Scientist: What is the target, and where does the binder sit on it?

Colleague: It is a DUF1330 domain-containing protein from Sphingomonadaceae, possibly just one domain of it. The binder, a nanobody, is modelled against a mostly helical patch. All structures here are predictions, and each effect on binding comes from calculation rather than experiment.

Scientist: The target sequence is: MAALMIIYMNITDDSWMESYFAEVPKLLAEYGAETIAGSRHIMRIEGAMPEPDRMAVLRFPSIDAIERFMADERYQPWRQERQRGAAAEIFVFDNAVKRGELA

The starting nanobody, numbered sequentially rather than by an antibody scheme, is: EVQLVESGGGLVEAGGSLRLSCVASGLTLSYANNAWFRQVPGQEREFVSHISSIDGSTYYADSVKGRFTISRDNAKNAMYLQMNELKPDDTAVYYCAARMLISPNIGDPEHWAFWGQGTQVTVSS

The two are predicted to dock like this:
């Protein structure tokens, strides 16, 4: 069952970003991940959660693919750099809609 | 490739102690949520203990609280279950498990991604 990953991010230091976004997408592709949405222009309708600097939505072929990506030892140094330079909230959930059928 | 390998099982008299080990490769245990489950033939896997990836907090099934202690050695990429005051009811195959996602369903085996092959613990009366 396909899965979505929803990312909120506030950037505190951007020195990690150039290399991260040059390399991590290659690793994501090995797990079948696709970026299906992203924006740096985030507007609030309601609520008090701090506005993020950016948001993204990724689709994976399954929850297991997300588990394996997050566990991959090649990702861990990149994860640590991101966590040092940004505050992220990341949520995942099942999506029964197959790739390309997402409404 | 992720592998989890349990060891330390065996035969022990009631009231005795055992220490189980789980060594990981292809996955860094300290970045993951880690758990022990156990299974008696003909029954579903039962939650025993969990150590959280967020803050290292530990959780125990009521049947083992005060007798079992979960711990981790990051230098060895290993997780342990110290089992004291063992009872015949503790007889089971013990499995280590891991997952990268955080979920409230810690007791449901279907919500754990990586599993070892298990080690037998037998407690005689």
């Amino acid at each position: 069952m396909a899965a979505l990953m929803i990312i909120y991010m506030n950037i505190t230091d951007d020195s990690w970003m150039e290399s991260y976004f040059a390399e991590v997408p290659k690793l994501l592709a090995e797990y079948g991940a696709e970026t299906i949405a992203g924006s740096r222009h985030i507007m609030r309708i309601e609520g008090a959660m701090p506005e993020p600097d950016r948001m993204a939505v990724l689709r994976f072929p399954s929850i297991d693919a997300i588990e394996r990506f997050m566990a991959d030892e090649r990702y861990q140094p990149w994860r640590q750099e991101r966590q040092r330079g940004a505050a992220a909230e990341i949520f995942v959930f099942d999506n029964a809609v197959k790739r390309g059928e997402l409404a | 490739e992720v592998q989890l390998v349990e060891s330390g099982g065996g035969l022990v008299e009631a009231g005795g102690s055992l220490r189980l080990s789980c060594v990981a490769s292809g996955l860094t245990l300290s970045y993951a949520n880690n758990a022990w489950f156990r299974q008696v033939p003909g029954q579903e896997r039962e939650f025993v203990s969990h150590i959280s990836s967020i803050d290292g907090s530990t959780y125990y099934a009521d049947s083992v609280k005060g007798r079992f202690t979960i711990s981790r050695d990051n230098a060895k990429n290993a997780m342990y279950l110290q089992m004291n005051e063992l009872k015949p009811d503790d007889t089971a195959v013990y499995y280590c498990a891991a997952r990268m996602l955080i979920s409230p369903n810690i007791g449901d085996p279907e919500h754990w991604a990586f599993w070892g092959q298990g080690t037998q613990v037998t407690v005689s009366s």

How do they meet?

Colleague: In the nanobody's CDR3, Met100 and Leu101 make backbone hydrogen bonds to the target's Glu67. Met100 also rests against target Met70 and Ala71, and Leu101 against Glu67 and Val92. The nanobody's Ala113 touches Glu67, while its Phe114 lies across Glu67, Arg68 and Ala71. From CDR1, Leu27 meets target Ala71, and Tyr31 leans on target Gln76 and Arg79 and hydrogen-bonds to Gln80. This design is the current lead, against which a variant is compared.

Scientist: What happens with valine in place of the nanobody's Leu101 and lysine in place of Ala113?

Colleague: The modelled interaction gets much weaker, and no reliable pose emerges. Valine may fall short of the target's Val92, and lysine may fit poorly beside Glu67 despite its complementary charge, but the effects cannot be separated.

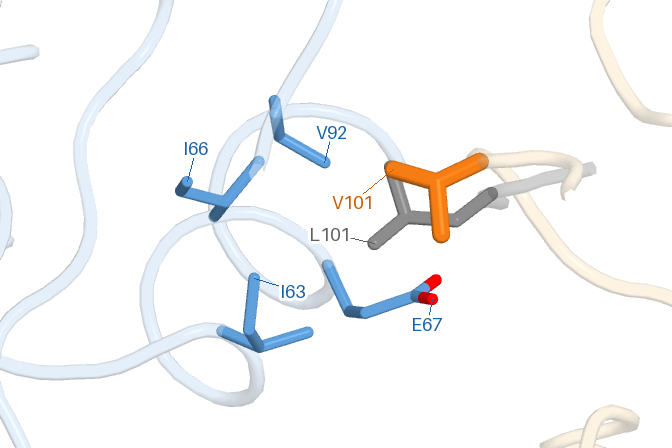
Valine in place of Leu101 near target Glu67 and Val92, with the old side chain gray, the new one orange and target residues blue. Only one of the repeated predictions is pictured each time, with dashes for its possible hydrogen bonds; only those that persist from model to model count as bonds in the text.

Scientist: And glycine in place of Tyr31, with isoleucine in place of His111 in CDR3?

Colleague: That is computed to be unfavorable. Gly31 only grazes the target's Arg79, giving up the tyrosine's packing and its hydrogen bond to Gln80. Ile111 brushes target Glu67, where histidine had no steady contact. Losing the ring is a plausible cause, though both substitutions may contribute.

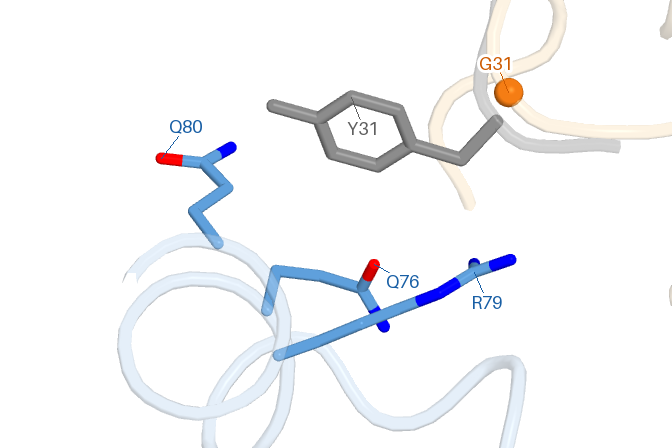
Glycine in place of Tyr31, with target Gln76, Arg79 and Gln80.

Scientist: What about histidine in place of Gly26, in CDR1?

Colleague: The modelled interaction is essentially unchanged. Like glycine, histidine merely skims the target's Ala71 and Glu73, so this position seems to lie at the rim. The current lead stays.

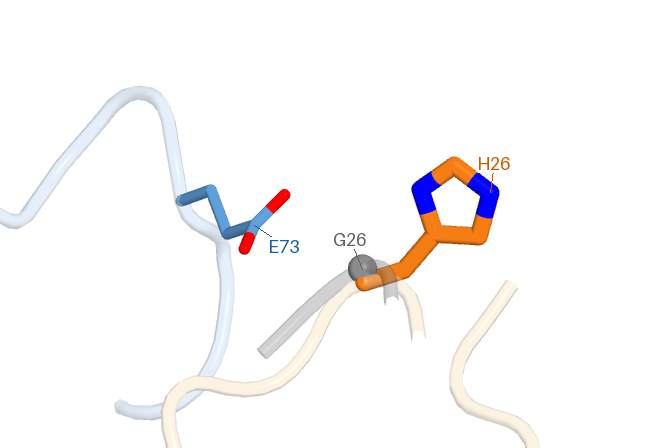
Histidine in place of Gly26, with target Glu73.

Scientist: How does asparagine in place of Phe114 fare?

Colleague: It is computed to be strongly unfavorable. The ring covered the target's Glu67, Arg68 and Ala71, whereas asparagine hardly reaches Glu67. The nanobody's Arg99 gains a salt bridge to Glu67 and Leu101 meets target Ile66, but Ala113 loses its contact. The new charge pair apparently cannot replace a broad nonpolar face against the helix.

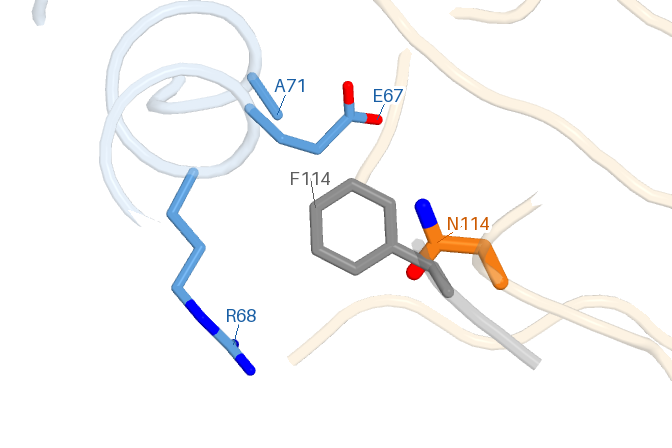
Asparagine in place of Phe114, with target Glu67, Arg68 and Ala71.

Scientist: Suppose we have asparagine in place of Tyr31 and serine in place of Ala113.

Colleague: Together they are computed to be about neutral. Asn31 hydrogen-bonds to the target's Gln76, instead of packing there and bonding to Gln80. Ser113 adds a hydrogen bond to target Glu67, while Leu101 slips off Val92. Gains and losses may cancel, and neither substitution is kept.

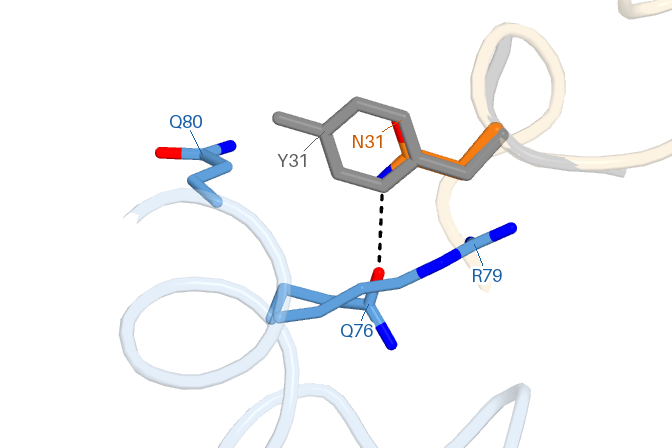
Asparagine in place of Tyr31, with target Gln76, Arg79 and Gln80.

Scientist: And histidine in place of Tyr31, with asparagine in place of Leu101?

Colleague: Here the modelled interaction gets far weaker. No pose is dependable enough to read contacts from. Asparagine puts a polar group where leucine met the target's hydrophobic Val92, and histidine lacks tyrosine's reach toward Gln80. Either could matter.

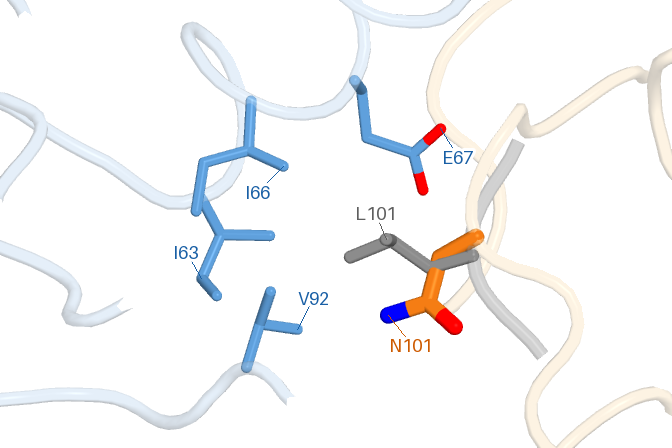
Asparagine in place of Leu101, overlaid on the current lead's pose, with target Ile63, Ile66, Glu67 and Val92.

Scientist: What does asparagine in place of Ala113 do alone?

Colleague: The substitution is computed to be highly unfavorable. Alanine sat against the target's Glu67, but with asparagine the nanobody has no convincing placement. An amide could in principle hydrogen-bond to glutamate, so the contacts leave this unexplained.

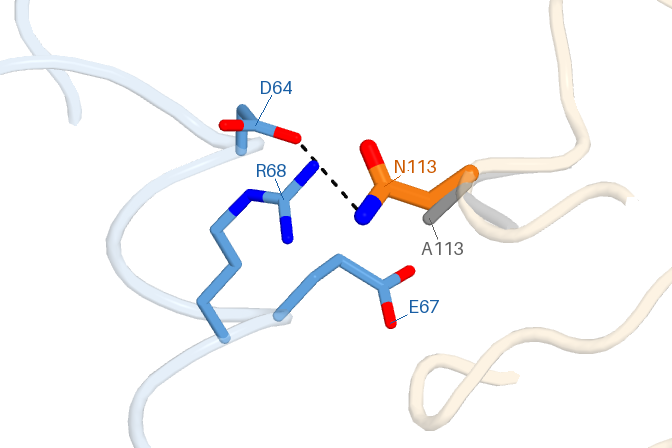
Asparagine in place of Ala113, with target Asp64, Glu67 and Arg68.

Scientist: How about aspartate in place of Tyr31 and serine in place of Leu101?

Colleague: The modelled interaction weakens sharply, leaving the pose uncertain. Both substitutions trade a large packing side chain for a small polar one, which probably leaves less surface against the target's Gln76, Arg79 and Val92.

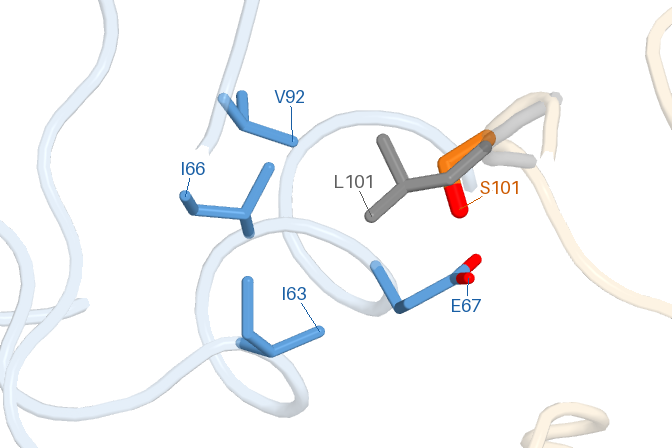
Serine in place of Leu101, overlaid on the current lead's pose, with target Ile63, Ile66, Glu67 and Val92.

Scientist: What comes of tryptophan in place of Phe114?

Colleague: The modelled interaction gets weaker. Tryptophan covers the same target residues, Glu67, Arg68 and Ala71, so no lost contact accounts for it. Perhaps the larger ring fits the helix less well.

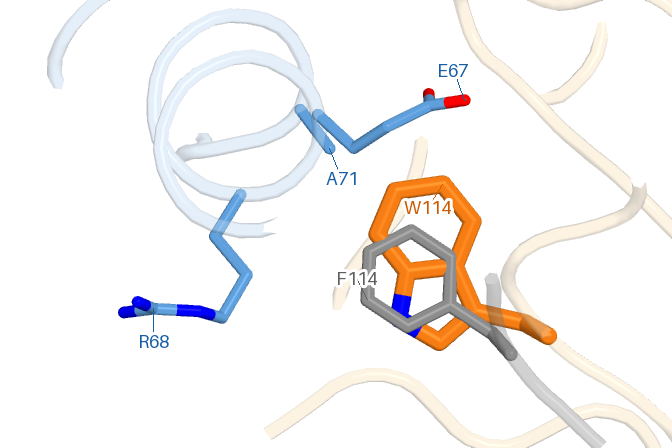
Tryptophan in place of Phe114, with target Glu67, Arg68 and Ala71.

Scientist: And tyrosine in place of Leu27, with valine in place of Phe114?

Colleague: This variant is computed to be very unfavorable, and it has no trustworthy pose. Both original residues touch the target's Ala71. Tyrosine might crowd that spot, while valine, though hydrophobic, lacks phenylalanine's flat face.

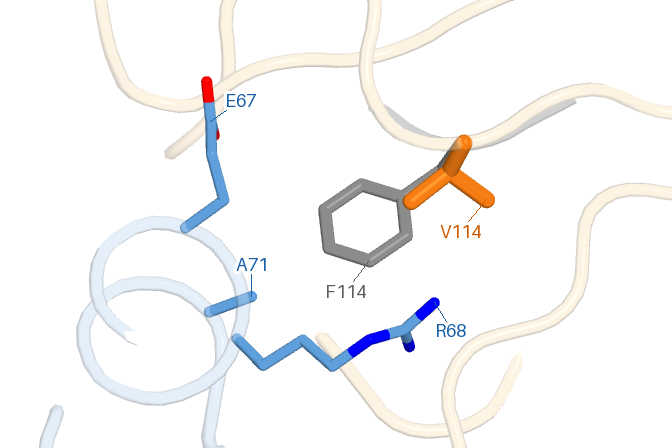
Valine in place of Phe114, overlaid on the current lead's pose, with target Glu67, Arg68 and Ala71.

Scientist: What about aspartate in place of Gly26 and threonine in place of Ala113?

Colleague: The pair is computed to be favorable, and this variant becomes the current lead. Thr113 keeps alanine's packing on the target's Glu67 and adds a hydrogen bond to it. Asp26 sits near target Glu73, an unpromising meeting of negative charges, yet the nanobody's Thr28 gains a backbone hydrogen bond to that glutamate. Leu101 loses contact with Val92. This comparison alone cannot assign the credit.

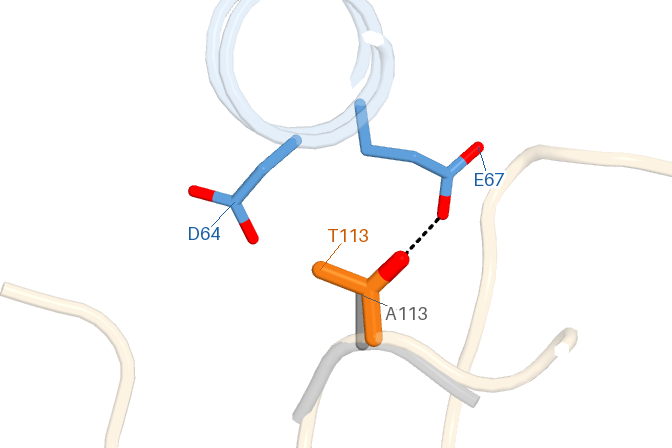
Threonine in place of Ala113, with target Asp64 and Glu67.

Scientist: From there, what happens with tyrosine in place of Leu101?

Colleague: The modelled interaction becomes much weaker. Leucine packed against the target's Glu67 and bonded to it through the backbone, while tyrosine yields no credible pose. A rigid ring may disturb the way this stretch of CDR3 lies.

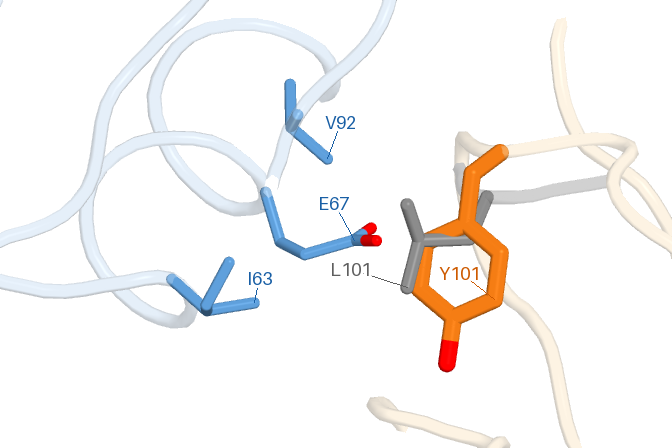
Tyrosine in place of Leu101, with target Ile63, Glu67 and Val92.

Scientist: And glycine in place of Asp26, restoring the original residue?

Colleague: That is computed to make little difference. The like-charge pairing with the target's Glu73 disappears, but so does Thr28's hydrogen bond. Since threonine at 113 holds up without the aspartate, it probably supplied the earlier gain. The current lead keeps both.

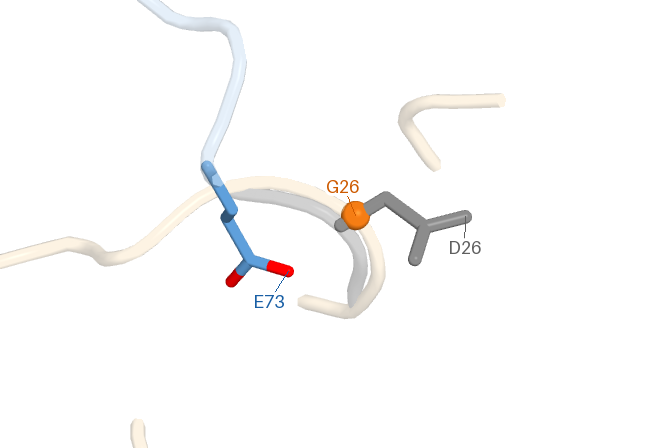
Glycine in place of Asp26, with target Glu73.

Scientist: How do lysine in place of Tyr31 and tyrosine in place of Phe114 fare?

Colleague: They are computed to be strongly unfavorable together, with no well-defined pose. Lysine removes the ring that rested on the target's Gln76 and brings positive charge near Arg79. Tyrosine adds a hydroxyl to the ring lying on target Arg68 and Ala71. Neither can be singled out.

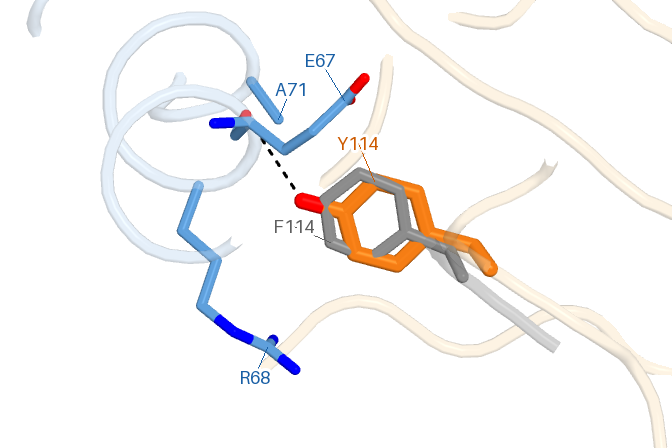
Tyrosine in place of Phe114, with target Glu67, Arg68 and Ala71.

Scientist: Consider threonine in place of Asp26 and glutamate in place of Leu101.

Colleague: The modelled interaction gets far weaker, and the nanobody's placement is unresolved. Glutamate would put negative charge beside the target's Glu67. That seems the likelier cause, since position 26 tolerates other residues, but it is not isolated.

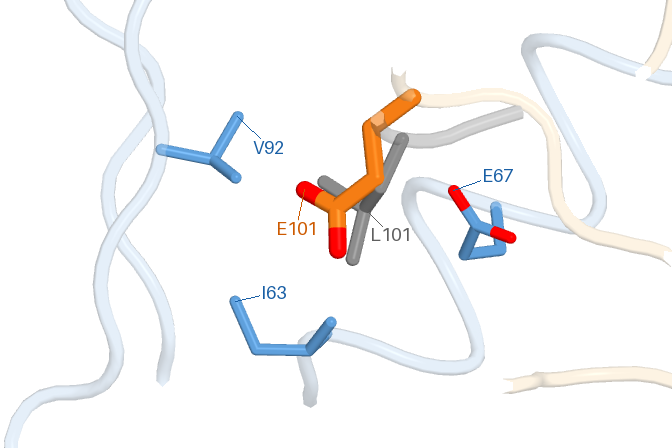
Glutamate in place of Leu101, overlaid on the current lead's pose, with target Ile63, Glu67 and Val92.

Scientist: What about lysine in place of Leu27 and valine in place of Met100?

Colleague: That combination is computed to be highly unfavorable and gives no reliable pose. Lysine brings charge to a nonpolar contact with the target's Ala71. Valine may be too short to span target Glu67, Met70 and Ala71 as methionine does.

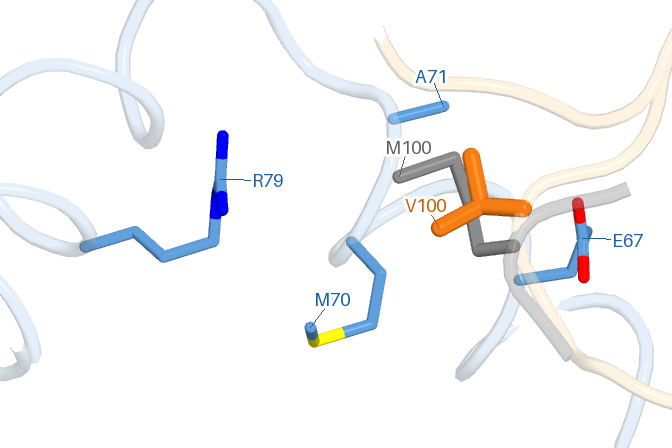
Valine in place of Met100, with target Glu67, Met70, Ala71 and Arg79.

Scientist: And tyrosine in place of Thr113?

Colleague: The modelled interaction gets stronger, so the substitution is kept. Tyrosine gives up threonine's hydrogen bond to the target's Glu67 but still packs there, and it extends to target Ile63 and Asp64. Leu101 stops packing on Glu67, though its backbone bond remains. Covering more of the helix appears to outweigh those losses.

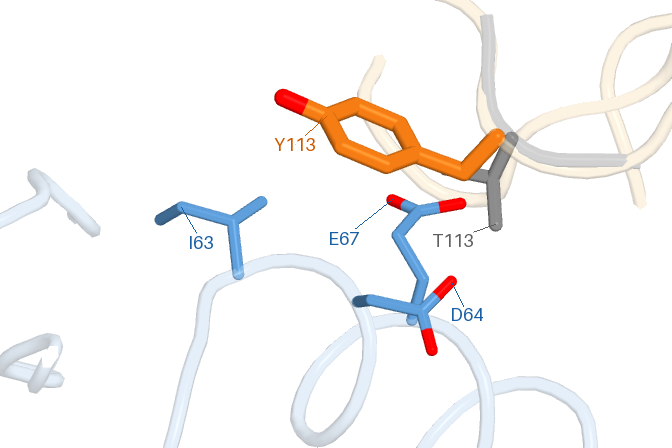
Tyrosine in place of Thr113, with target Ile63, Asp64 and Glu67.

Scientist: Which design is best overall?

Colleague: That one, with aspartate in place of Gly26 and tyrosine in place of Ala113. Its interface is confidently predicted, and it is computed to be more favorable than the start. Its sequence is: EVQLVESGGGLVEAGGSLRLSCVASDLTLSYANNAWFRQVPGQEREFVSHISSIDGSTYYADSVKGRFTISRDNAKNAMYLQMNELKPDDTAVYYCAARMLISPNIGDPEHWYFWGQGTQVTVSS

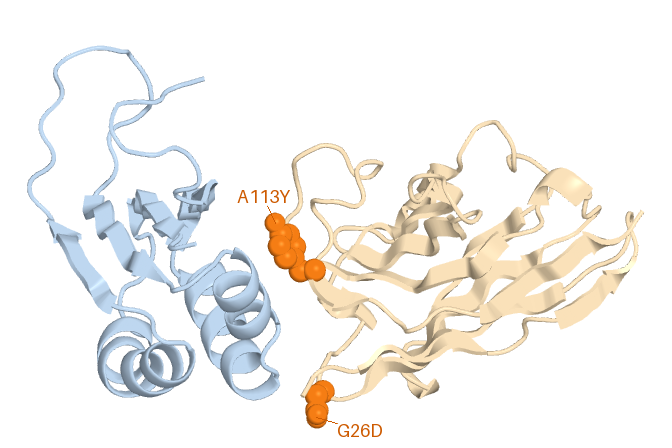
The whole final complex, with the target pale blue, the nanobody pale orange and side chains differing from the start as orange spheres.

Scientist: So what does this target want from a binder?

Colleague: The predictions favor covering the helix around the target's Glu67 and Ala71, with backbone hydrogen bonds to Glu67 from nanobody positions 100 and 101. They favor leucine at 101 and phenylalanine at 114, where every variant with a replacement is computed to be unfavorable, though many carry a second substitution. Position 113 offers the gains, with threonine's hydroxyl or, better, tyrosine's ring reaching the target's Ile63 and Asp64.

On thinner evidence, they favor keeping the nanobody's nonpolar Leu27 and Met100, and Tyr31 against target Gln76 and Gln80. Position 26 looks permissive. The clearest things to avoid are asparagine at 113 or 114, tyrosine at 101 and, less severely, tryptophan at 114.